# Shaping a nanobody against a bacterial plasmid stabilization protein

Our target was a bacterial plasmid stabilization protein.

Target sequence: MKVRLEMTRPALKDLARLDRITRERVVAALERLTQHPETVDLKKLEGTTDIWRYRVGDWRVILRFDREKGILYVLHVKHRREAYRG

Starting nanobody, numbered sequentially like the target: QVQLVESGGGLVQAGDSLRLSCAASGRTFSKLSMAWFRQAPGKEREFVAAINWSGRFTYYADSVRGRFTISKDNAKNTVNLRMNSLKSEDTAIYYCAAIESRFLVYPEDEEDFDYWGQGTQVTVSS

Computed backbone of the complex, before any changes:
């Protein structure tokens, strides 16, 4: 299945707050997810039908998967400390 | 440098679909992240959609999300905008824009784009 990423405005704002090196690493990790999802640390969040958490070092990328369209929506990029303080 | 030429505009009825293309000349197409902007008469130019250099990351303005699809064809050196369910509010001149960058952090900011096309008119009659 081909998977495309669609950014959301909150996710772009989250990426903008990262330093350049970290942002590039998160973006590269998202490219790997679309090409080789079996090799990445991806976990479906319990209690949801379509929300996933992608672990990239100290960062958590929150995604929503629209299976019908084959689109992964990038919802947020949060530091692991901030991700559970919600 | 890079020259961008839009095509595919025209007069259509509300509810119709239309496909715009942006052809890039020059040897750097595969290094370009690209976007579509539009300008209605009497209004400021506004962001429509963006796509990164690899074609894998997209971003849409809220007003077009779900109706428009941006895609990039590196073999043909084109970026396309498929517009479904067109509304009279979509009437505008559509501009293709580009920059040599792997990822667009601020895709809505016109100032971040180095190259611009001349525009193609889309008119949606009710």
């Amino acid at each position: 299945m081909k998977v495309r990423l669609e950014m959301t405005r909150p996710a772009l704002k989250d990426l903008a707050r990262l330093d350049r090196i970290t942002r590039e690493r998160v973006v590269a990790a998202l490219e790997r997810l679309t090409q080789h999802p079996e090799t990445v640390d991806l976990k479906k969040l319990e209690g949801t039908t379509d929300i996933w958490r992608y672990r990239v070092g100290d960062w958590r990328v929150i995604l929503r998967f629209d299976r019908e369209k084959g689109i992964l929506y990038v919802l947020h990029v949060k530091h692991r400390r901030e991700a559970y303080r919600g | 440098q890079v020259q961008l030429v839009e095509s595919g505009g025209g007069l259509v009825q509300a509810g119709d679909s239309l496909r715009l293309s942006c052809a890039a000349s020059g040897r750097t197409f595969s290094k370009l992240s690209m976007a579509w902007f539009r300008q209605a008469p009497g209004k400021e130019r506004e962001f429509v959609a963006a796509i990164n250099w690899s074609g894998r990351f997209t971003y849409y303005a809220d007003s077009v999300r779900g109706r428009f699809t941006i895609s990039k064809d590196n073999a043909k050196n084109t970026v396309n905008l498929r517009m479904n369910s067109l509304k009279s509010e979509d009437t505008a001149i559509y501009y293709c824009a580009a920059i040599e960058s792997r990822f667009l952090v601020y895709p809505e900011d016109e100032e971040d784009f180095d190259y611009w096309g001349q525009g193609t008119q889309v008119t949606v009659s009710s």

Every structure you'll hear about was computed, as was every verdict on binding; nothing was measured.

## Round 1: Y59H/F103V

Here's my read on Y59H/F103V: probably a large loss in predicted affinity. The binder's Tyr59 had lain along target Met7, Thr8, Arg9 and Leu12, hydrogen-bonding to Arg9. Its Phe103 had covered target Met7, Leu12, Leu15 and Val27. The variant couldn't be placed reliably. Shrinking both side chains may have left that greasy surface uncovered, though I can't divide the blame.

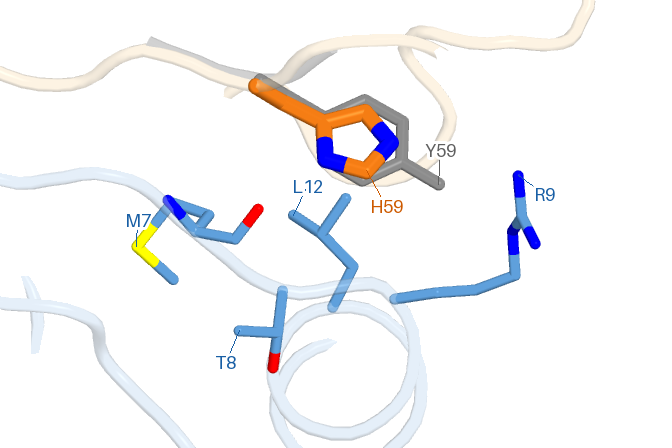
Y59H beside target Met7, Thr8, Arg9 and Leu12, with the old side chain gray, the new one orange and target residues blue. In every panel, a dashed line is a polar contact in that particular model; only those that persist from model to model count as bonds in the text.

## Round 2: R56L/F57N

R56L/F57N seemed to diminish predicted affinity sharply. In the binder's CDR2 loop, Arg56 had paired its backbone with target Leu5 and formed a salt bridge with Glu31. Phe57 had rested against target Leu5, Val27, Leu30 and Glu31. No dependable complex emerged, perhaps because leucine removed the charge while asparagine brought a polar group to a largely hydrophobic patch.

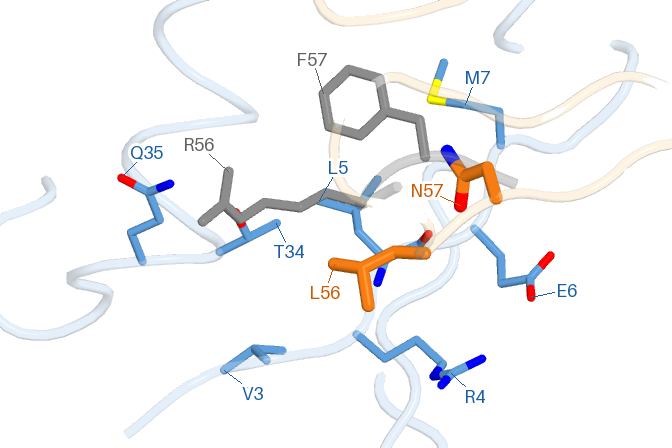
R56L/F57N near target Leu5, Met7, Thr34 and Gln35.

## Round 3: F57Y/T58D

Swapped into the baseline, still our starting design, F57Y/T58D severely impaired modelled binding. The binder's Thr58 had made backbone hydrogen bonds with target Leu5 and Met7, and its hydroxyl had also reached Leu5's backbone. The variant's position was uncertain. Aspartate generally suits such strand pairing poorly, and tyrosine's extra hydroxyl may have crowded the space Phe57 had filled.

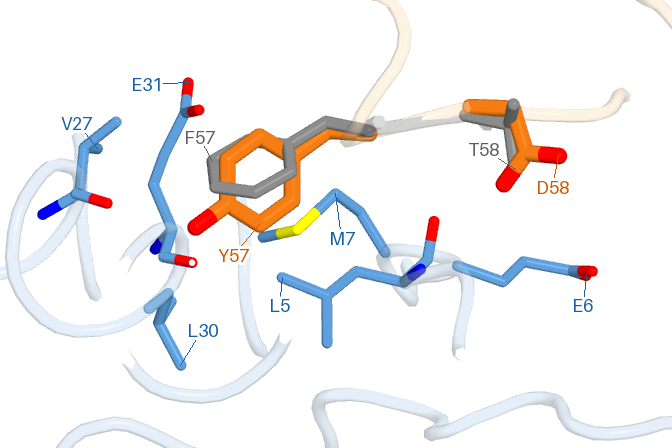
F57Y/T58D laid onto the earlier pose, near target Leu5, Glu6, Met7 and Leu30.

## Round 4: D112E

My comment on D112E: it seemed to help predicted binding, and it became the baseline. This mutation lengthened an acidic side chain in the binder's CDR3 loop. Neither version touched the target consistently, so the contacts don't explain the gain.

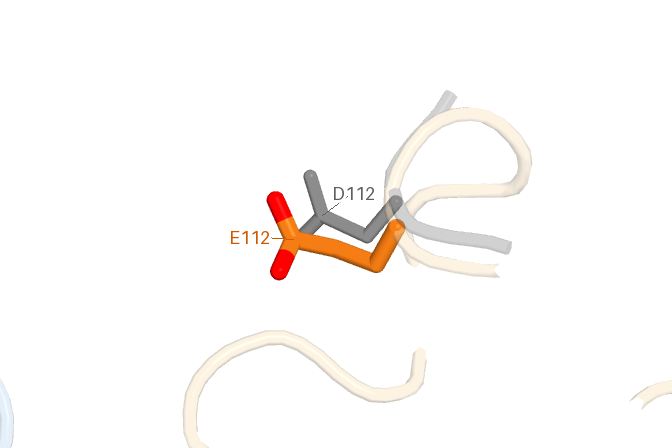
D112E, with no target residue close enough to be drawn.

## Round 5: F57I/E108D

With F57I/E108D adopted, the target was expected to be held much more tightly, so both mutations joined the baseline. The binder's Ile57 kept contact with target Leu5, Leu30 and Glu31, left Val27, and reached Met7 and Thr34. Asp108 lost the salt bridge that Glu108 had made with target Arg9. The binder's Arg56 also gave up its bridge to target Glu31 and settled against Lys2.

So the prediction improved while salt bridges disappeared. A branched hydrophobic side chain may fit well beside the target's strand, but neither mutation was tested alone.

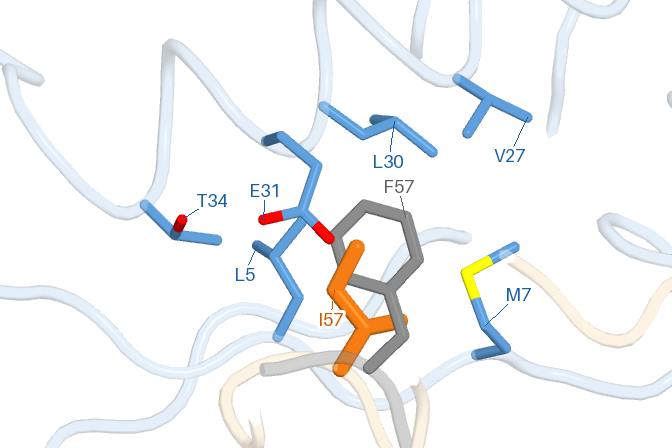
F57I among target Leu5, Met7, Val27, Leu30, Glu31 and Thr34.

## Round 6: R56Y/I57R

The R56Y/I57R variant showed far poorer predicted binding. Tyrosine removed the binder's positive charge near target Lys2, which might sound helpful. But arginine put a long, charged side chain where Ile57 had met target Leu5, Met7 and Leu30. I suspect that mismatch, though there was no trustworthy structure to inspect.

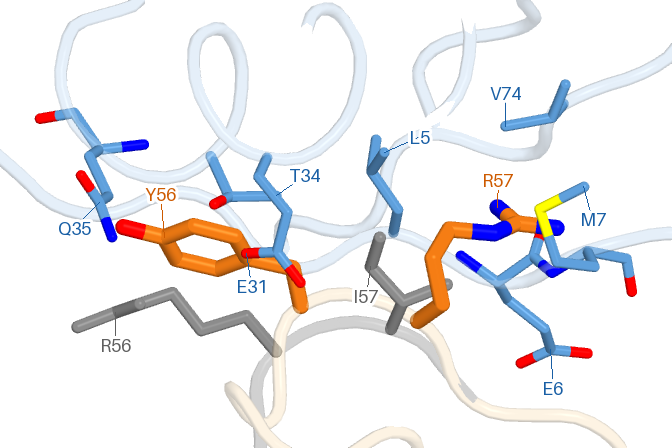
R56Y/I57R laid onto the earlier pose, near target Leu5, Met7, Glu31 and Thr34.

## Round 7: N52S/F103L

My read on N52S/F103L was a probable loss in computed affinity. The binder's Ser52 preserved Asn52's hydrogen bond to target Glu31. Leu103, however, touched target Val27 and Ala28, abandoning Met7, Leu12 and Leu15, and the binder's Val105 left target Ala16. Leucine may be too small to span the patch that phenylalanine covered.

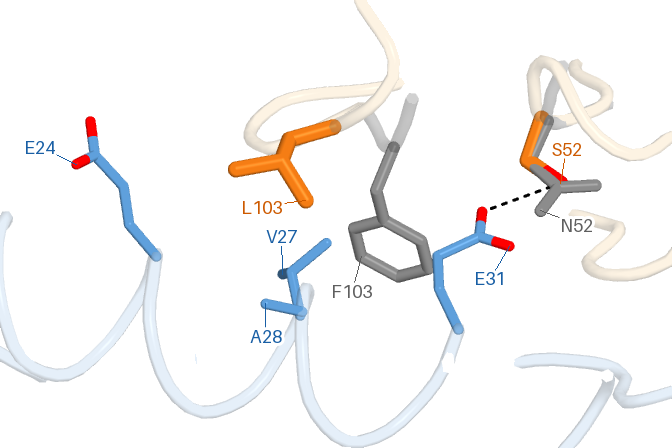
N52S/F103L near target Glu24, Val27, Ala28 and Glu31, with the old binder laid onto the new pose.

## Round 8: V105T/E111N

V105T/E111N seemed to enhance predicted affinity, and both mutations entered the baseline. In CDR3, Thr105 kept valine's contact with target Ala16 but lost the one with Arg23. Position 111 had no lasting contact before or after. Threonine offers valine's shape with a hydroxyl, which may suit a partly exposed site, but the contacts don't reveal which mutation helped.

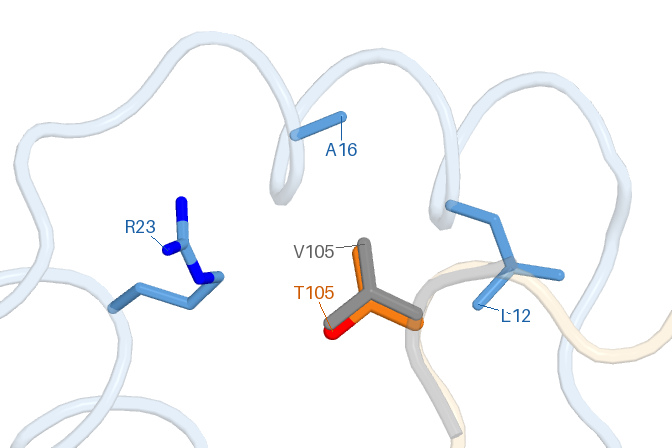
V105T beside target Leu12, Ala16 and Arg23.

## Round 9: R56F/I57V

Swapped into the baseline, R56F/I57V did not appreciably alter modelled binding, and it wasn't kept. The binder's Phe56 preserved the backbone pairing with target Leu5 and the contact with Thr34, adding Lys2 and Arg4. Val57 met target Leu5 and Met7, just as isoleucine did in this baseline. Apparently arginine wasn't essential at 56, at least alongside a branched hydrophobic neighbour.

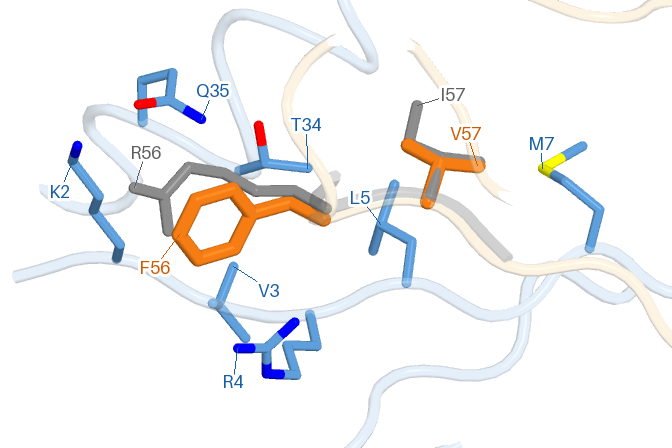
R56F/I57V near target Lys2, Arg4, Leu5, Met7 and Thr34.

## Round 10: I57D/Y106I

The verdict on I57D/Y106I was that it seemed to hurt predicted binding badly. The binder's Ile57 had sat against target Leu5 and Met7, and its Tyr106 against Ala16. No convincing arrangement was found for the variant. Burying aspartate against hydrophobic residues would be costly, although losing the tyrosine ring may also have mattered.

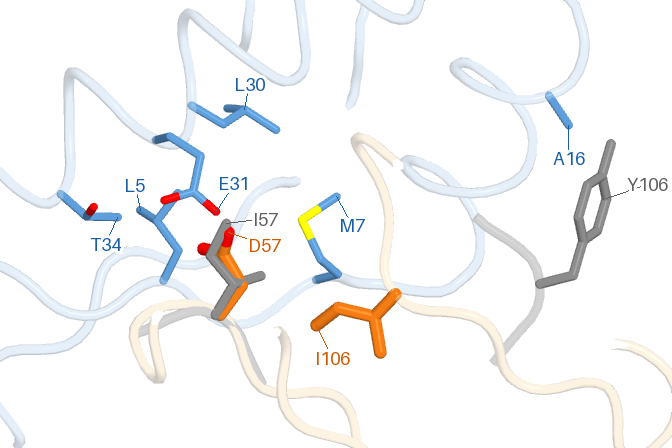
I57D/Y106I laid onto the earlier pose, near target Leu5, Met7, Ala16 and Glu31.

## Round 11: F103I

Had F103I been adopted, the target would have been held much more weakly, according to the prediction. Here we had a mutation on its own. The binder's Phe103 had spanned target Met7, Leu12, Leu15, Val27 and Leu30, whereas isoleucine reached only Glu24 and Val27. The binder's Thr105 also lost target Ala16, and Ile57's added contacts with Leu30 and Glu31 didn't compensate. I infer that this site needs the ring's breadth as well as its hydrophobicity.

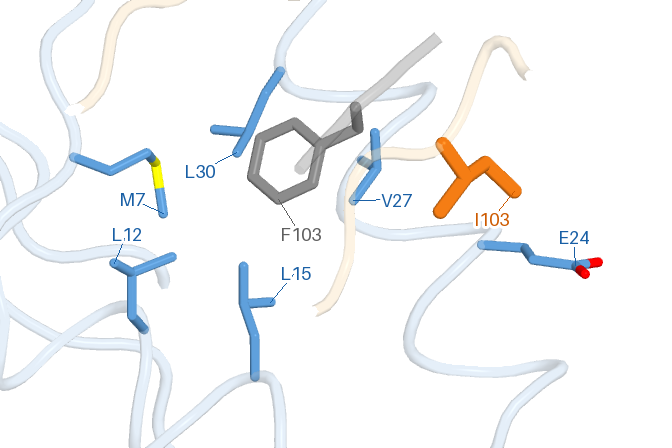
F103I with target Met7, Leu12, Leu15, Glu24, Val27 and Leu30.

## Round 12: S54D/R102D

The S54D/R102D variant showed much poorer computed binding. The binder's Asp54 gained a hydrogen bond to target Gln35, while position 102 only grazed target Glu31, before and after. Meanwhile, the binder's Phe103 lost target Leu12, and Thr105 lost Ala16. Added negative charge near the acidic Glu31 may have unsettled the fit.

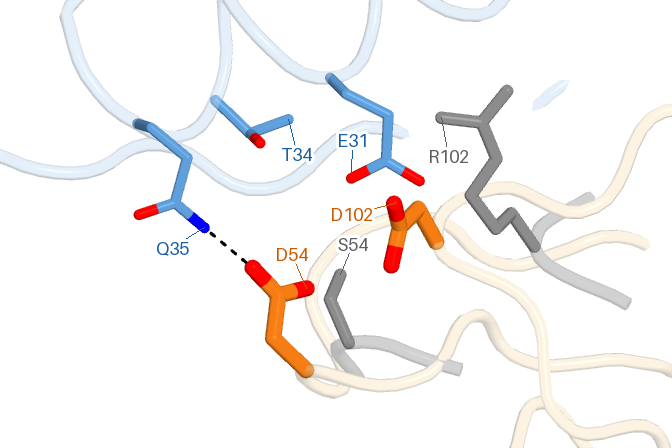
S54D/R102D near target Glu31, Thr34 and Gln35.

## Round 13: R56A/Y106T

Here's my read on R56A/Y106T: probably a drop in predicted affinity. The binder's Ala56 kept the backbone pairing with target Leu5, but Thr106 lost tyrosine's contact with target Ala16, and Trp53 lost its hydrogen bond to target Glu31. Target Arg9 regained a hydrogen bond from the binder's Tyr59 and a salt bridge from Asp108. Those bonds apparently couldn't offset the smaller side chains.

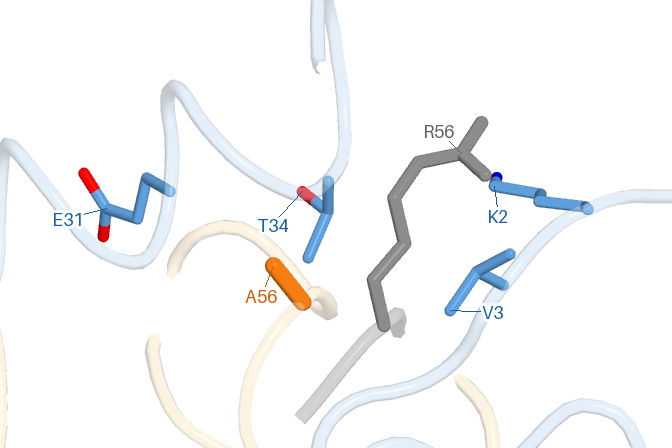
R56A near target Lys2, Val3, Glu31 and Thr34.

## Round 14: N52S/T105A

N52S/T105A seemed to diminish modelled affinity. The binder's Ser52 and Ser54 gained hydrogen bonds to target Glu31, while Trp53 lost its own. Ala105 touched target Arg23 instead of Ala16. Alanine may be too short to hold threonine's place, though the mutations weren't separated.

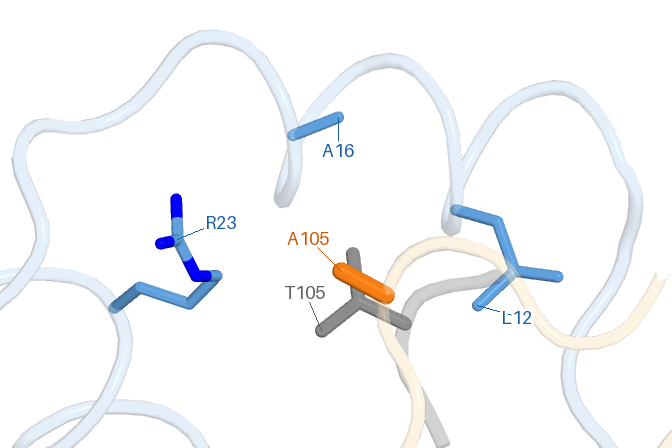
T105A beside target Leu12, Ala16 and Arg23.

## Round 15: R56G/Y106S

Placed in the baseline, R56G/Y106S impaired predicted binding. The binder's Gly56 still paired with target Leu5 but lost Thr34. Ser106 and Thr105 both fell away from target Ala16, and Phe103 left target Leu12. As in round 13, trimming both positions seemed to loosen CDR3's seat on the helix.

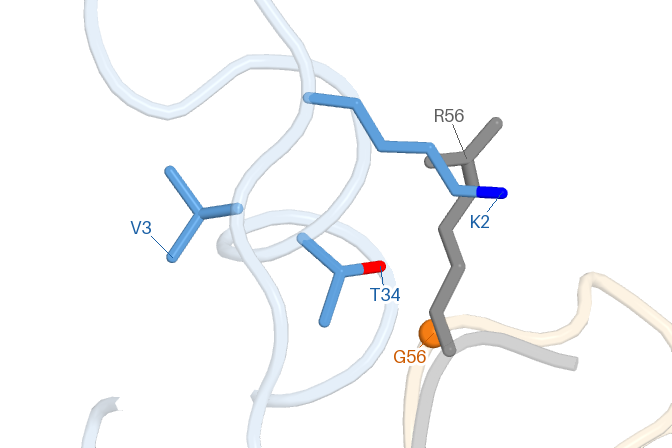
R56G near target Lys2, Val3 and Thr34.

## Round 16: N52S/R56T

My note on N52S/R56T: it seemed to hurt computed binding. The binder's Thr56 kept the backbone pairing and added a hydrogen bond to target Thr34. Position 52 still only brushed target Glu31, whose hydrogen bond passed from the binder's Trp53 to Ser54. These contacts don't clearly explain the loss.

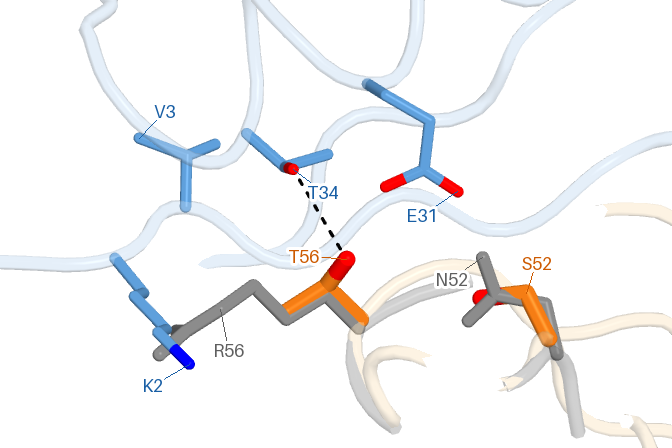
N52S/R56T near target Lys2, Val3, Glu31 and Thr34.

## Round 17: T105G

With T105G, the target was expected to be held far more weakly. The binder's Gly105 lost target Ala16 and merely skimmed Leu12, while Phe103 let go of target Met7 and Leu12. Glycine removes the side chain and frees the backbone, so I infer that threonine helped position the loop carrying Phe103.

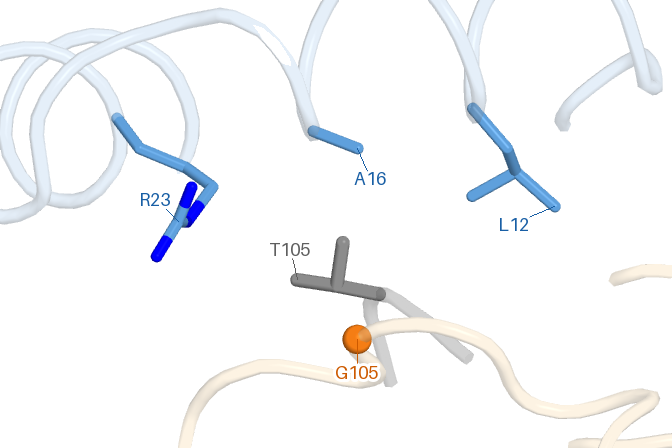
T105G beside target Leu12, Ala16 and Arg23.

## Round 18: T58V

The T58V variant showed poorer predicted binding. The binder's Val58 retained the backbone bonds to target Leu5 and Met7 and picked up contact with Glu6, but lost threonine's side-chain hydrogen bond to Leu5's backbone. Since these side chains have nearly the same shape, the missing hydroxyl is the likely explanation.

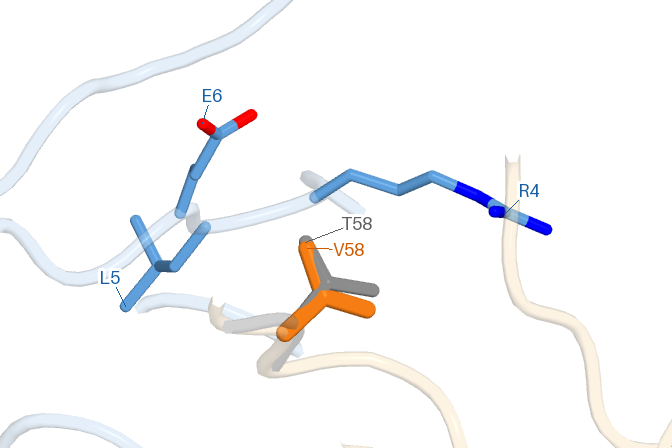
T58V beside target Arg4, Leu5 and Glu6.

## The final design and what the target wants

The best design was the baseline from round 8, carrying F57I/V105T/E108D/E111N/D112E. It was predicted to bind far better than the start, with a confidently modelled interface.

Final sequence: QVQLVESGGGLVQAGDSLRLSCAASGRTFSKLSMAWFRQAPGKEREFVAAINWSGRITYYADSVRGRFTISKDNAKNTVNLRMNSLKSEDTAIYYCAAIESRFLTYPDDENEFDYWGQGTQVTVSS

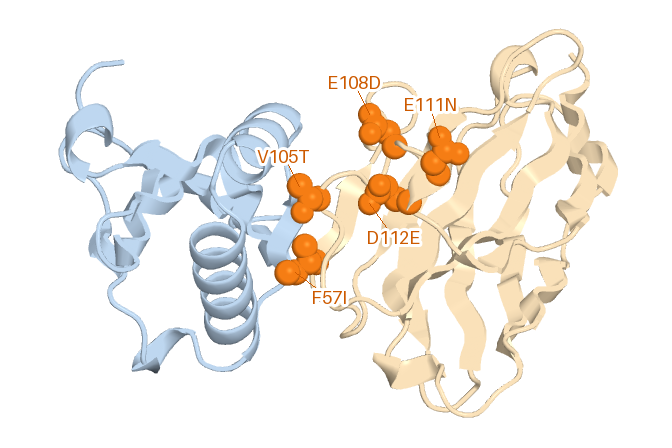
The whole final complex, with the target pale blue, the binder pale orange and side chains that differ from the start as orange spheres.

So what did the predictions favor? First, a CDR2 paired with the target's strand at Leu5 and Met7, through the backbone of binder positions 56 and 58. They favored threonine's hydroxyl at 58 and a branched hydrophobic residue at 57, either isoleucine or, alongside Phe56, valine. Nearby, the binder's Tyr60 and Arg65 met target Glu6, and Trp53 hydrogen-bonded to target Glu31.

Second, they favored a broad phenylalanine ring at binder position 103, covering target Met7, Leu12, Leu15, Val27 and Leu30. Around it, the binder's Tyr59 and Pro107 lay against target Leu12, and Thr105 and Tyr106 against Ala16.

They disfavored smaller side chains at 103 and glycine at 105. With less certainty, because the mutations came in pairs, they disfavored polar or charged residues at 57, small ones at 56 and 106, serine at 52, and added acids near target Glu31. Throughout, extra hydrogen bonds or salt bridges were no guarantee of better predicted binding.